Edits to a minibinder against Arabidopsis AIG2-like protein C

The target was AIG2-like protein C from Arabidopsis thaliana, or possibly one domain of it.

Target sequence: MLSGKAAYDLFVYGSLQEPEVVYVLLNRVPDHVSAVLSGFHRFRLKGRVYPTILPDGTGKVNGKVLKGITDDELKMLDEFEDVEYDRKTVEVMLTDTSEKLQVETYVWKNKDDPDLYGEWDFEEWRQHDKEDFVTATKKFLENRRLPEAKTRMDTFKTFFKQDLENGKPLDS

Its binding site consisted mainly of helices and loops, with several phenylalanines lying among acidic and other polar residues. The binder was a 66-residue minibinder.

Starting sequence: QPKIYKVKMLVSISLEEYREFLSELRKRGLPVKVIIIGGIVFVFVRDRRGRNHLFQKLVEDLEELQ

Modelled complex:
Amino acid sequence: MLSGKAAYDLFVYGSLQEPEVVYVLLNRVPDHVSAVLSGFHRFRLKGRVYPTILPDGTGKVNGKVLKGITDDELKMLDEFEDVEYDRKTVEVMLTDTSEKLQVETYVWKNKDDPDLYGEWDFEEWRQHDKEDFVTATKKFLENRRLPEAKTRMDTFKTFFKQDLENGKPLDS
Amino acid sequence: QPKIYKVKMLVSISLEEYREFLSELRKRGLPVKVIIIGGIVFVFVRDRRGRNHLFQKLVEDLEELQ
Repeated sequence: MLSGKAAYDLFVYGSLQEPEVVYVLLNRVPDHVSAVLSGFHRFRLKGRVYPTILPDGTGKVNGKVLKGITDDELKMLDEFEDVEYDRKTVEVMLTDTSEKLQVETYVWKNKDDPDLYGEWDFEEWRQHDKEDFVTATKKFLENRRLPEAKTRMDTFKTFFKQDLENGKPLDS
Repeated sequence: QPKIYKVKMLVSISLEEYREFLSELRKRGLPVKVIIIGGIVFVFVRDRRGRNHLFQKLVEDLEELQ
């Protein structure tokens, strides 16, 4: 019987590989080790900057295992991944030791999604998209405390009106 | 170098209004980036003056985005 506090190991392969993202969400960076998930492929998603995975017979996904995730932390991560992913138990191999470990990971919910393509690259994301992703993560946390507000189409019209009226020349 | 965004909530708009918004951005050739976290759609836009905008839409049913 656990005391109501459980420890999980979580395989991460996208934005959660970035310590800054994890720190924003969890207020700490868990211990981590490099790992490989076999039998999956890491896809790009049209119109998004982050990846997903689905089963793919010969594929391999490099990532890392975040160790000692608490039950409360896992609930936060489930909210963060929310509607696009399902959490599944998988087996990974630790790259340094070749040990196999049963861990949690997030897989794409829509198995036949036409937006999946190519192969996602973490270093490319880190160089071009990390800052915006961290901003969005911080805003996600802020918005959890805000009351719902109705936003009208006027916001769109105001944005486009400003863009048109400010034509050229450019000003900061 | 931190970016400064003008943040706007787009809660309670229809999916068609959202798609129209994205279509207009593409038509104007503005750089756009979309990130979905926790049922919130974040749309990052850089205008012609180099100013950064962040629009936020609460997604009540993500199936509508696909």

Every structure and binding outcome described here was computed rather than measured. In the starting model, binder strand residues I35, I37, I40, F42 and F44 lay along the target's D132–N143 stretch, while binder helix residues F21 and L25 covered target F156, F159 and F160. Each mutant was made from, and compared with, the working design, meaning the best design up to that point.

(1) R49→K replaced a binder loop arginine that rested against target N166 and L170. The predicted hold on the target was neither tighter nor looser, and the edit was not kept. The lysine only grazed target N166, which suggested that the arginine's fuller contact contributed little.

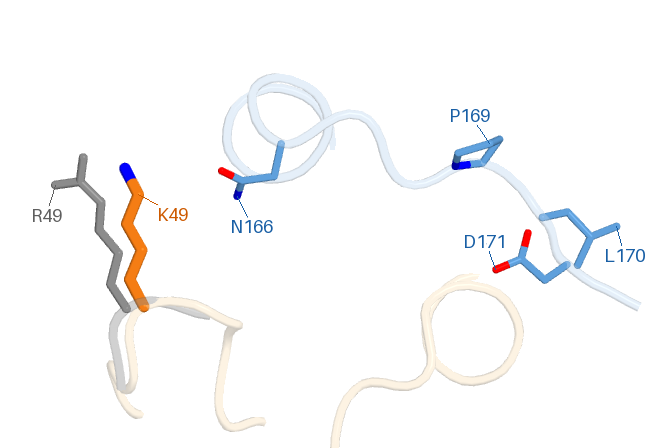
R49→K near target N166, P169, L170 and D171, with the old side chain in gray, the new one in orange and target residues in blue. In every panel, a dashed line is a polar contact in that particular model; the discussion ignores those that don't recur across predictions.

(2) V11→S altered a binder loop valine that touched target E148 and A149 and formed a backbone hydrogen bond to target T151. After this edit, the binder was predicted to hold the target more tightly, and the mutant became the working design. The serine had no stable target contact, while binder L54 gained one with target K139. A small polar residue may have suited this loop better, but the contacts did not clearly explain the gain.

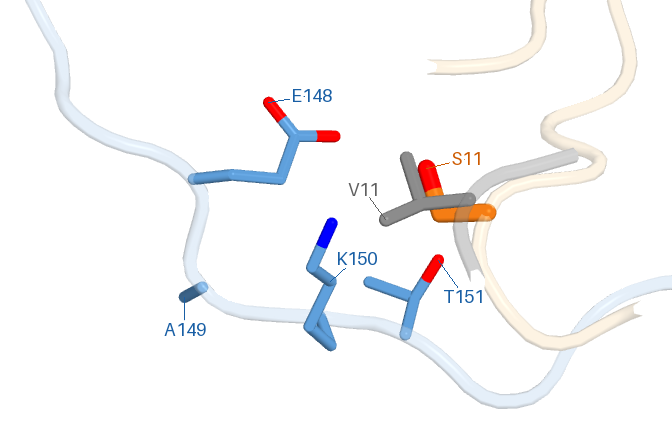
V11→S beside target E148, A149, K150 and T151.

(3) S12→N/L25→V/L62→V combined edits in the binder's helix and loops. Loop residue S12 had brushed target M153, helix residue L25 had covered target F159 and F160, and loop residue L62 had met target V83 and E84. Incorporating the edits was predicted to reduce affinity, so they were dropped. The binder shifted: N12 had no lasting partner, V62 retained the leucine's neighbors, and V25 reached target F160 but no longer F159. Poorer coverage of the aromatic rings was a plausible cause, although the edits were not separated here.

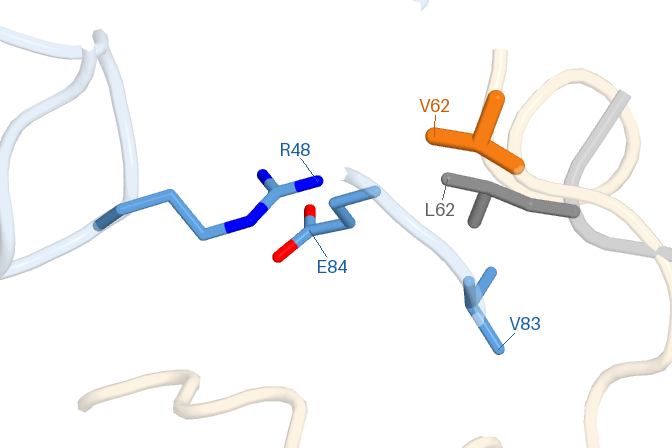
L62→V with target R48, V83 and E84.

(4) L62→R placed a positive charge where the binder's loop leucine had contacted target V83 and E84. Introducing it raised the computed affinity, and it was carried forward. In a shifted pose, the arginine lay against target D82 and V83 and formed a salt bridge with D82. Binder Q56 also gained a hydrogen bond to target N143. Charge complementarity with the acidic target loop probably contributed to the improvement.

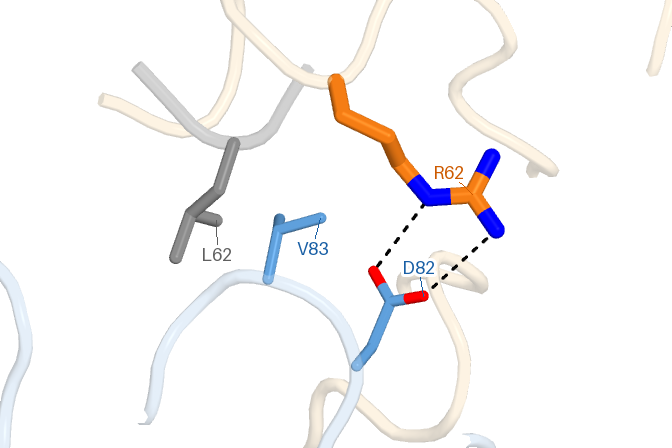
L62→R near target D82 and V83, with the old binder laid onto the new pose.

(5) R62→V exchanged that arginine, which touched target V83 and paired with target D82, for a short hydrophobic residue. The modelled hold was looser, and R62 stayed. The binder moved again, and the valine met target V83 and E84, much as leucine had. Loss of the salt bridge was the likely reason, consistent with this position favoring a positive charge over nonpolar contact alone.

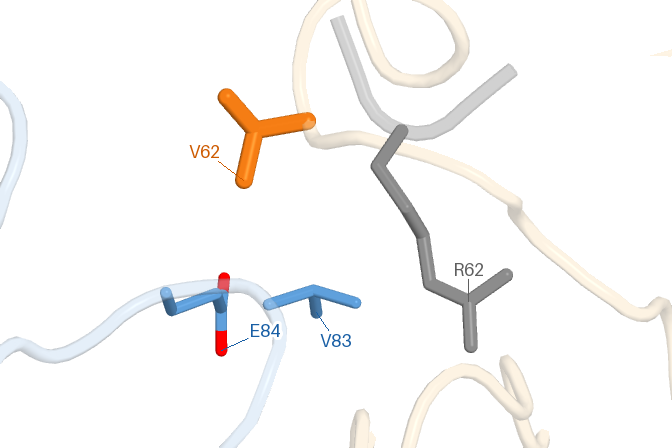
R62→V near target V83 and E84, with the old binder superimposed on the new pose.

(6) S12→F/F42→W/R48→W introduced three large aromatic side chains. In the binder, loop residue S12 had no regular partner, and strand residue F42 sat against target A136, K139 and F140. Binder loop residue R48 formed a salt bridge with target D163, hydrogen-bonded to D163 and G167, and touched P169. After these edits, the binder was predicted to hold on far more loosely than the working design, and they were discarded. The mutant could not be placed reliably on the target, so no new contacts could be assigned. Crowding or the loss of the arginine's charge may have been responsible, but no single edit could be blamed.

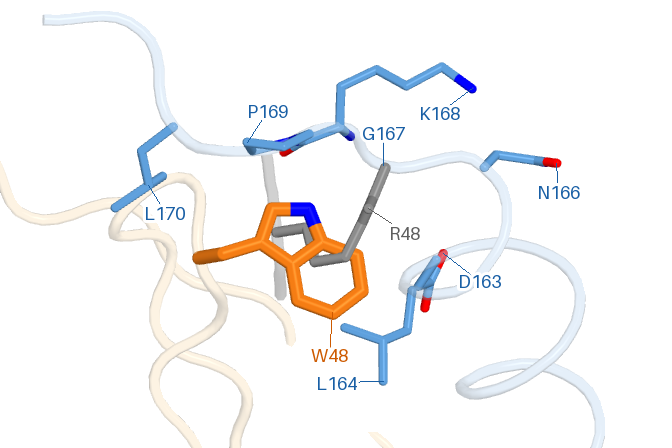
R48→W among target D163, L164, N166, G167 and P169.

(7) R28→I changed a binder helix arginine that leaned on target F160. Incorporating it reduced the predicted affinity, and the arginine was retained. The isoleucine scarcely reached F160, the pose shifted, and binder K3 and Y5 lost their polar links to target D132. The shorter, branched side chain apparently could not substitute for the arginine's long stem, and it may also have suited the helix less well.

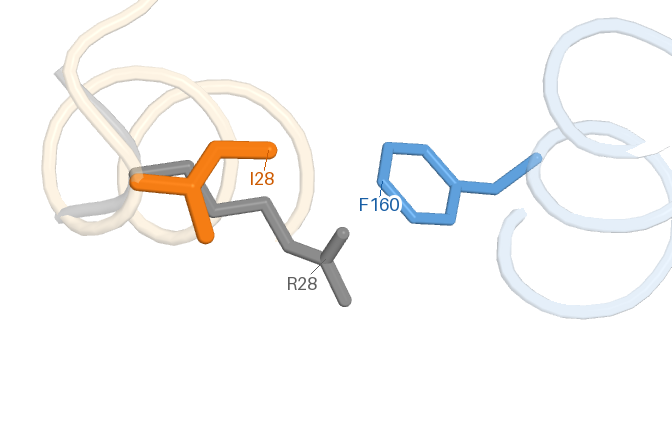
R28→I beside target F160, with the old binder laid onto the new pose.

(8) I13→W enlarged a binder loop residue that contacted target F156. Introducing it lowered the computed affinity, and it was set aside. The tryptophan touched target T155 and F156 and hydrogen-bonded to the backbone of target M153, while binder Q56 lost its bond to target N143. The richer local contacts did not account for the decline, though accommodating the bulky ring may have disturbed the fit elsewhere.

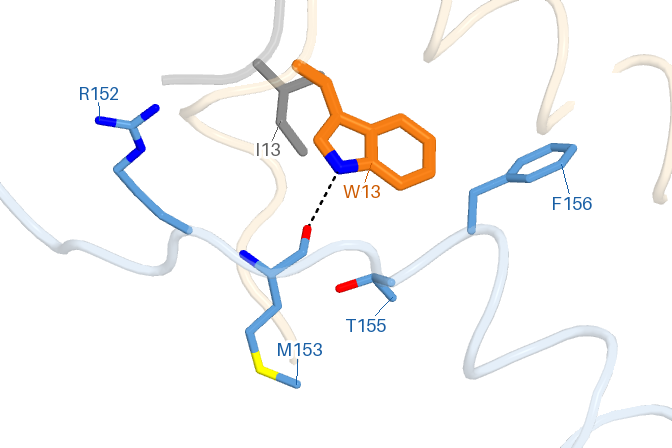
I13→W with target R152, M153, T155 and F156.

(9) S12→Y put an aromatic ring at a binder loop position that had no persistent target contact. The predicted effect was a looser hold, so the serine remained. The tyrosine settled against target K150, but binder R62 lost its salt bridge to target D82, and binder I36 lost contact with target E84. The new contact seemed to come at the expense of more useful ones at the acidic loop.

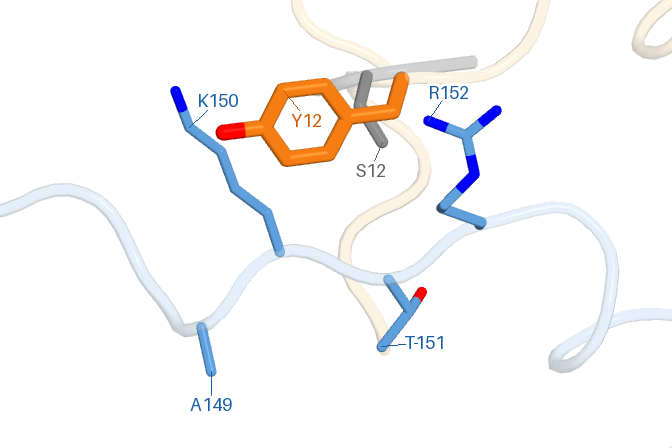
S12→Y beside target A149, K150, T151 and R152.

(10) K8→Y/L22→I/K57→I replaced lysines in the binder's first and fourth strands and a leucine in its helix, none of which consistently touched the target. After these edits, the modelled binder held the target more tightly, and all three entered the working design. Y8 lay against target T155 and I57 against target F156, whereas I22 made no stable contact. Binder R28 also gained a hydrogen bond to the backbone of target F160. Added nonpolar coverage of this target helix was a reasonable explanation, although the individual contributions were unresolved.

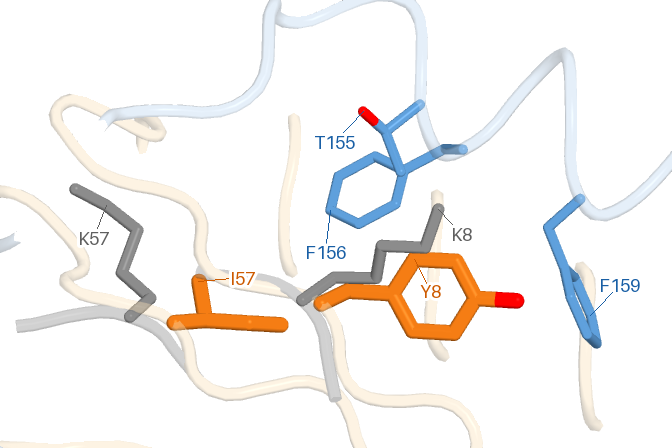
K8→Y and K57→I with target T155, F156 and F159.

(11) E24→F/F42→M/R51→S altered the binder's helix and two strands. Helix residue E24 had contacted target F160, F42 had covered target A136, K139 and F140, and R51 had skimmed target N166. Incorporating the set was predicted to reduce affinity, and it was not adopted. F24 extended its reach to target D163 and L164, M42 kept the phenylalanine's partners, and S51 had none. Elsewhere, binder I13 and L25 lost contact with target F156 and F159, respectively. Those losses may have outweighed the additions, but could not be traced to one edit.

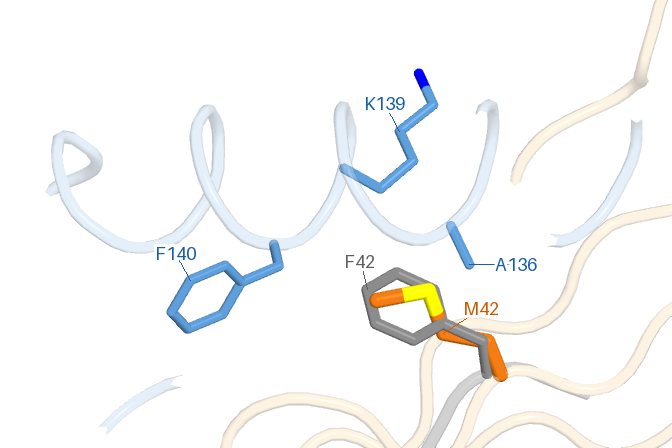
F42→M against target A136, K139 and F140.

(12) R49→L replaced the binder loop arginine that now touched target N166 and P169 and hydrogen-bonded to the N166 backbone. Introducing it left the predicted affinity about the same, and the working design was unchanged. The leucine contacted only target N166. Together with the earlier lysine, this suggested that neither the charge nor the hydrogen bond mattered much here.

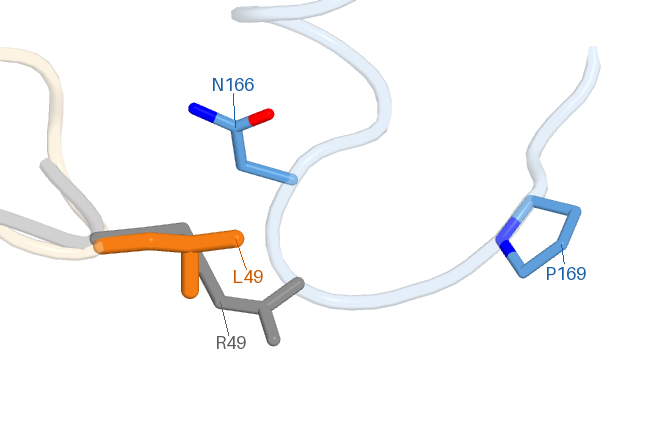
R49→L near target N166 and P169.

(13) M9→P/I36→Y/Q56→E changed three binder strand residues. M9 had lightly touched target N143, K150 and T151. I36 had contacted target R48 and E84, with a backbone hydrogen bond to target Y50, and Q56 had met target K139 and hydrogen-bonded to N143. The computed hold was neither tighter nor looser, and the edits were left out. P9 had no stable partner, and E56 preserved the glutamine's contacts. Y36 kept the backbone bond, lay against target Y50, D82 and E84, and hydrogen-bonded to D82. Binder K3 and Y5 lost their links to target D132, so gains and losses may have cancelled.

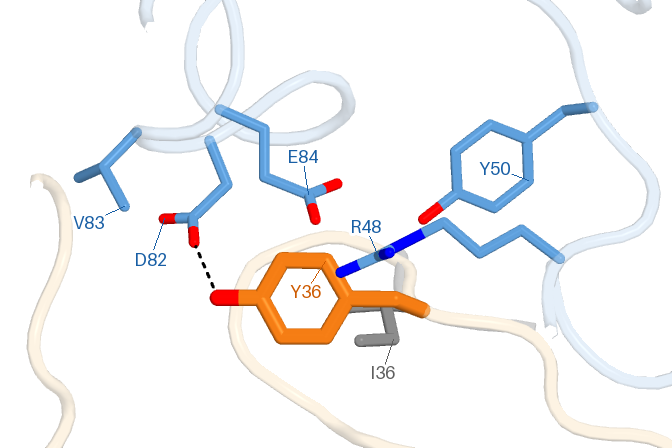
I36→Y with target R48, Y50, D82, V83 and E84.

(14) K6→Y replaced a lysine in the binder's first strand that made marginal contact with target Q162. After the edit, the binder was predicted to hold on about as tightly as the working design, which kept its lysine. The tyrosine found no lasting partner, suggesting that this position lay too far toward the edge for a ring to help.

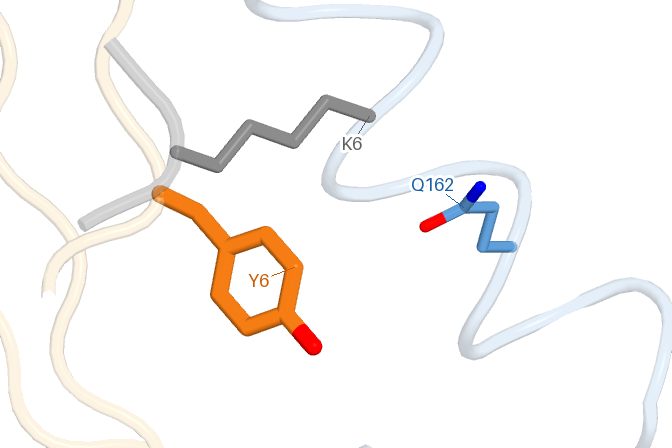
K6→Y near target Q162.

(15) S12→N, this time alone, changed the binder loop serine that lacked a regular target contact. Incorporating it did not appreciably alter the predicted affinity, and it was not retained. The asparagine hydrogen-bonded to target E148 and made a backbone hydrogen bond to target R152. Meanwhile, binder I13 and V45 lost contact with target F156 and F159, respectively, so the polar gains may have been offset by poorer hydrophobic packing.

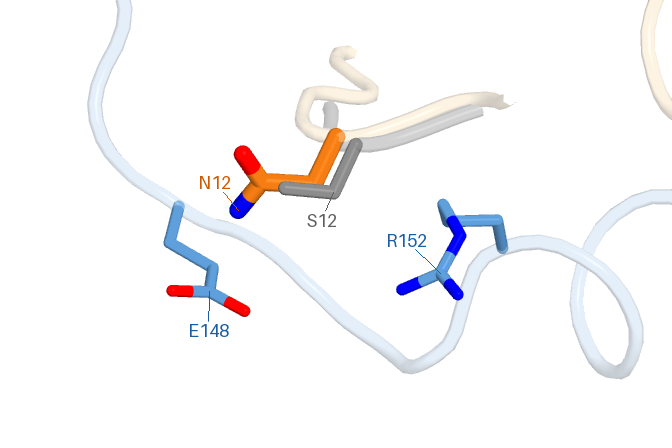
S12→N with target E148 and R152.

The best design overall was mutant 10, which carried K8→Y/V11→S/L22→I/K57→I/L62→R relative to the start. It was predicted to bind far better than the starting design, and its interface was modelled with confidence.

Final sequence: QPKIYKVYMLSSISLEEYREFISELRKRGLPVKVIIIGGIVFVFVRDRRGRNHLFQILVEDREELQ

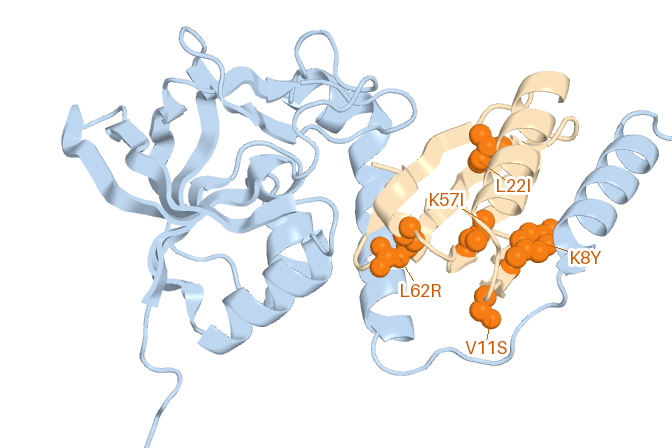
The final complex, with the target in pale blue, the binder in pale orange and the side chains that differ from the start as orange spheres.

Taken together, the predictions favored hydrophobic coverage of two aromatic patches. Binder I35, I37, I40, F42 and F44 covered the region around target Y50, F80, F133, A136 and F140, although none was edited alone. Binder L10, I13, F21, L25, V45 and F55 covered target F156, F159 and F160, and a tyrosine at 8 and an isoleucine at 57 extended this surface as part of a favorable set. Around the patches, the models favored arginine at binder position 62 to pair with target D82, the long arginine at 28 beside target F160, and a small polar serine at 11. Binder K3, K33 and R48 supplied further positive charges opposite target D129, D132 and D163.

Binder positions 6 and 49 tolerated the replacements tried. The predictions argued against bulky aromatics at loop positions 12 and 13, against short hydrophobic residues at 28 and 62 and, less certainly because the edits came in groups, against replacing L25, F42 or R48. New contacts often brought no predicted benefit when established ones were lost elsewhere.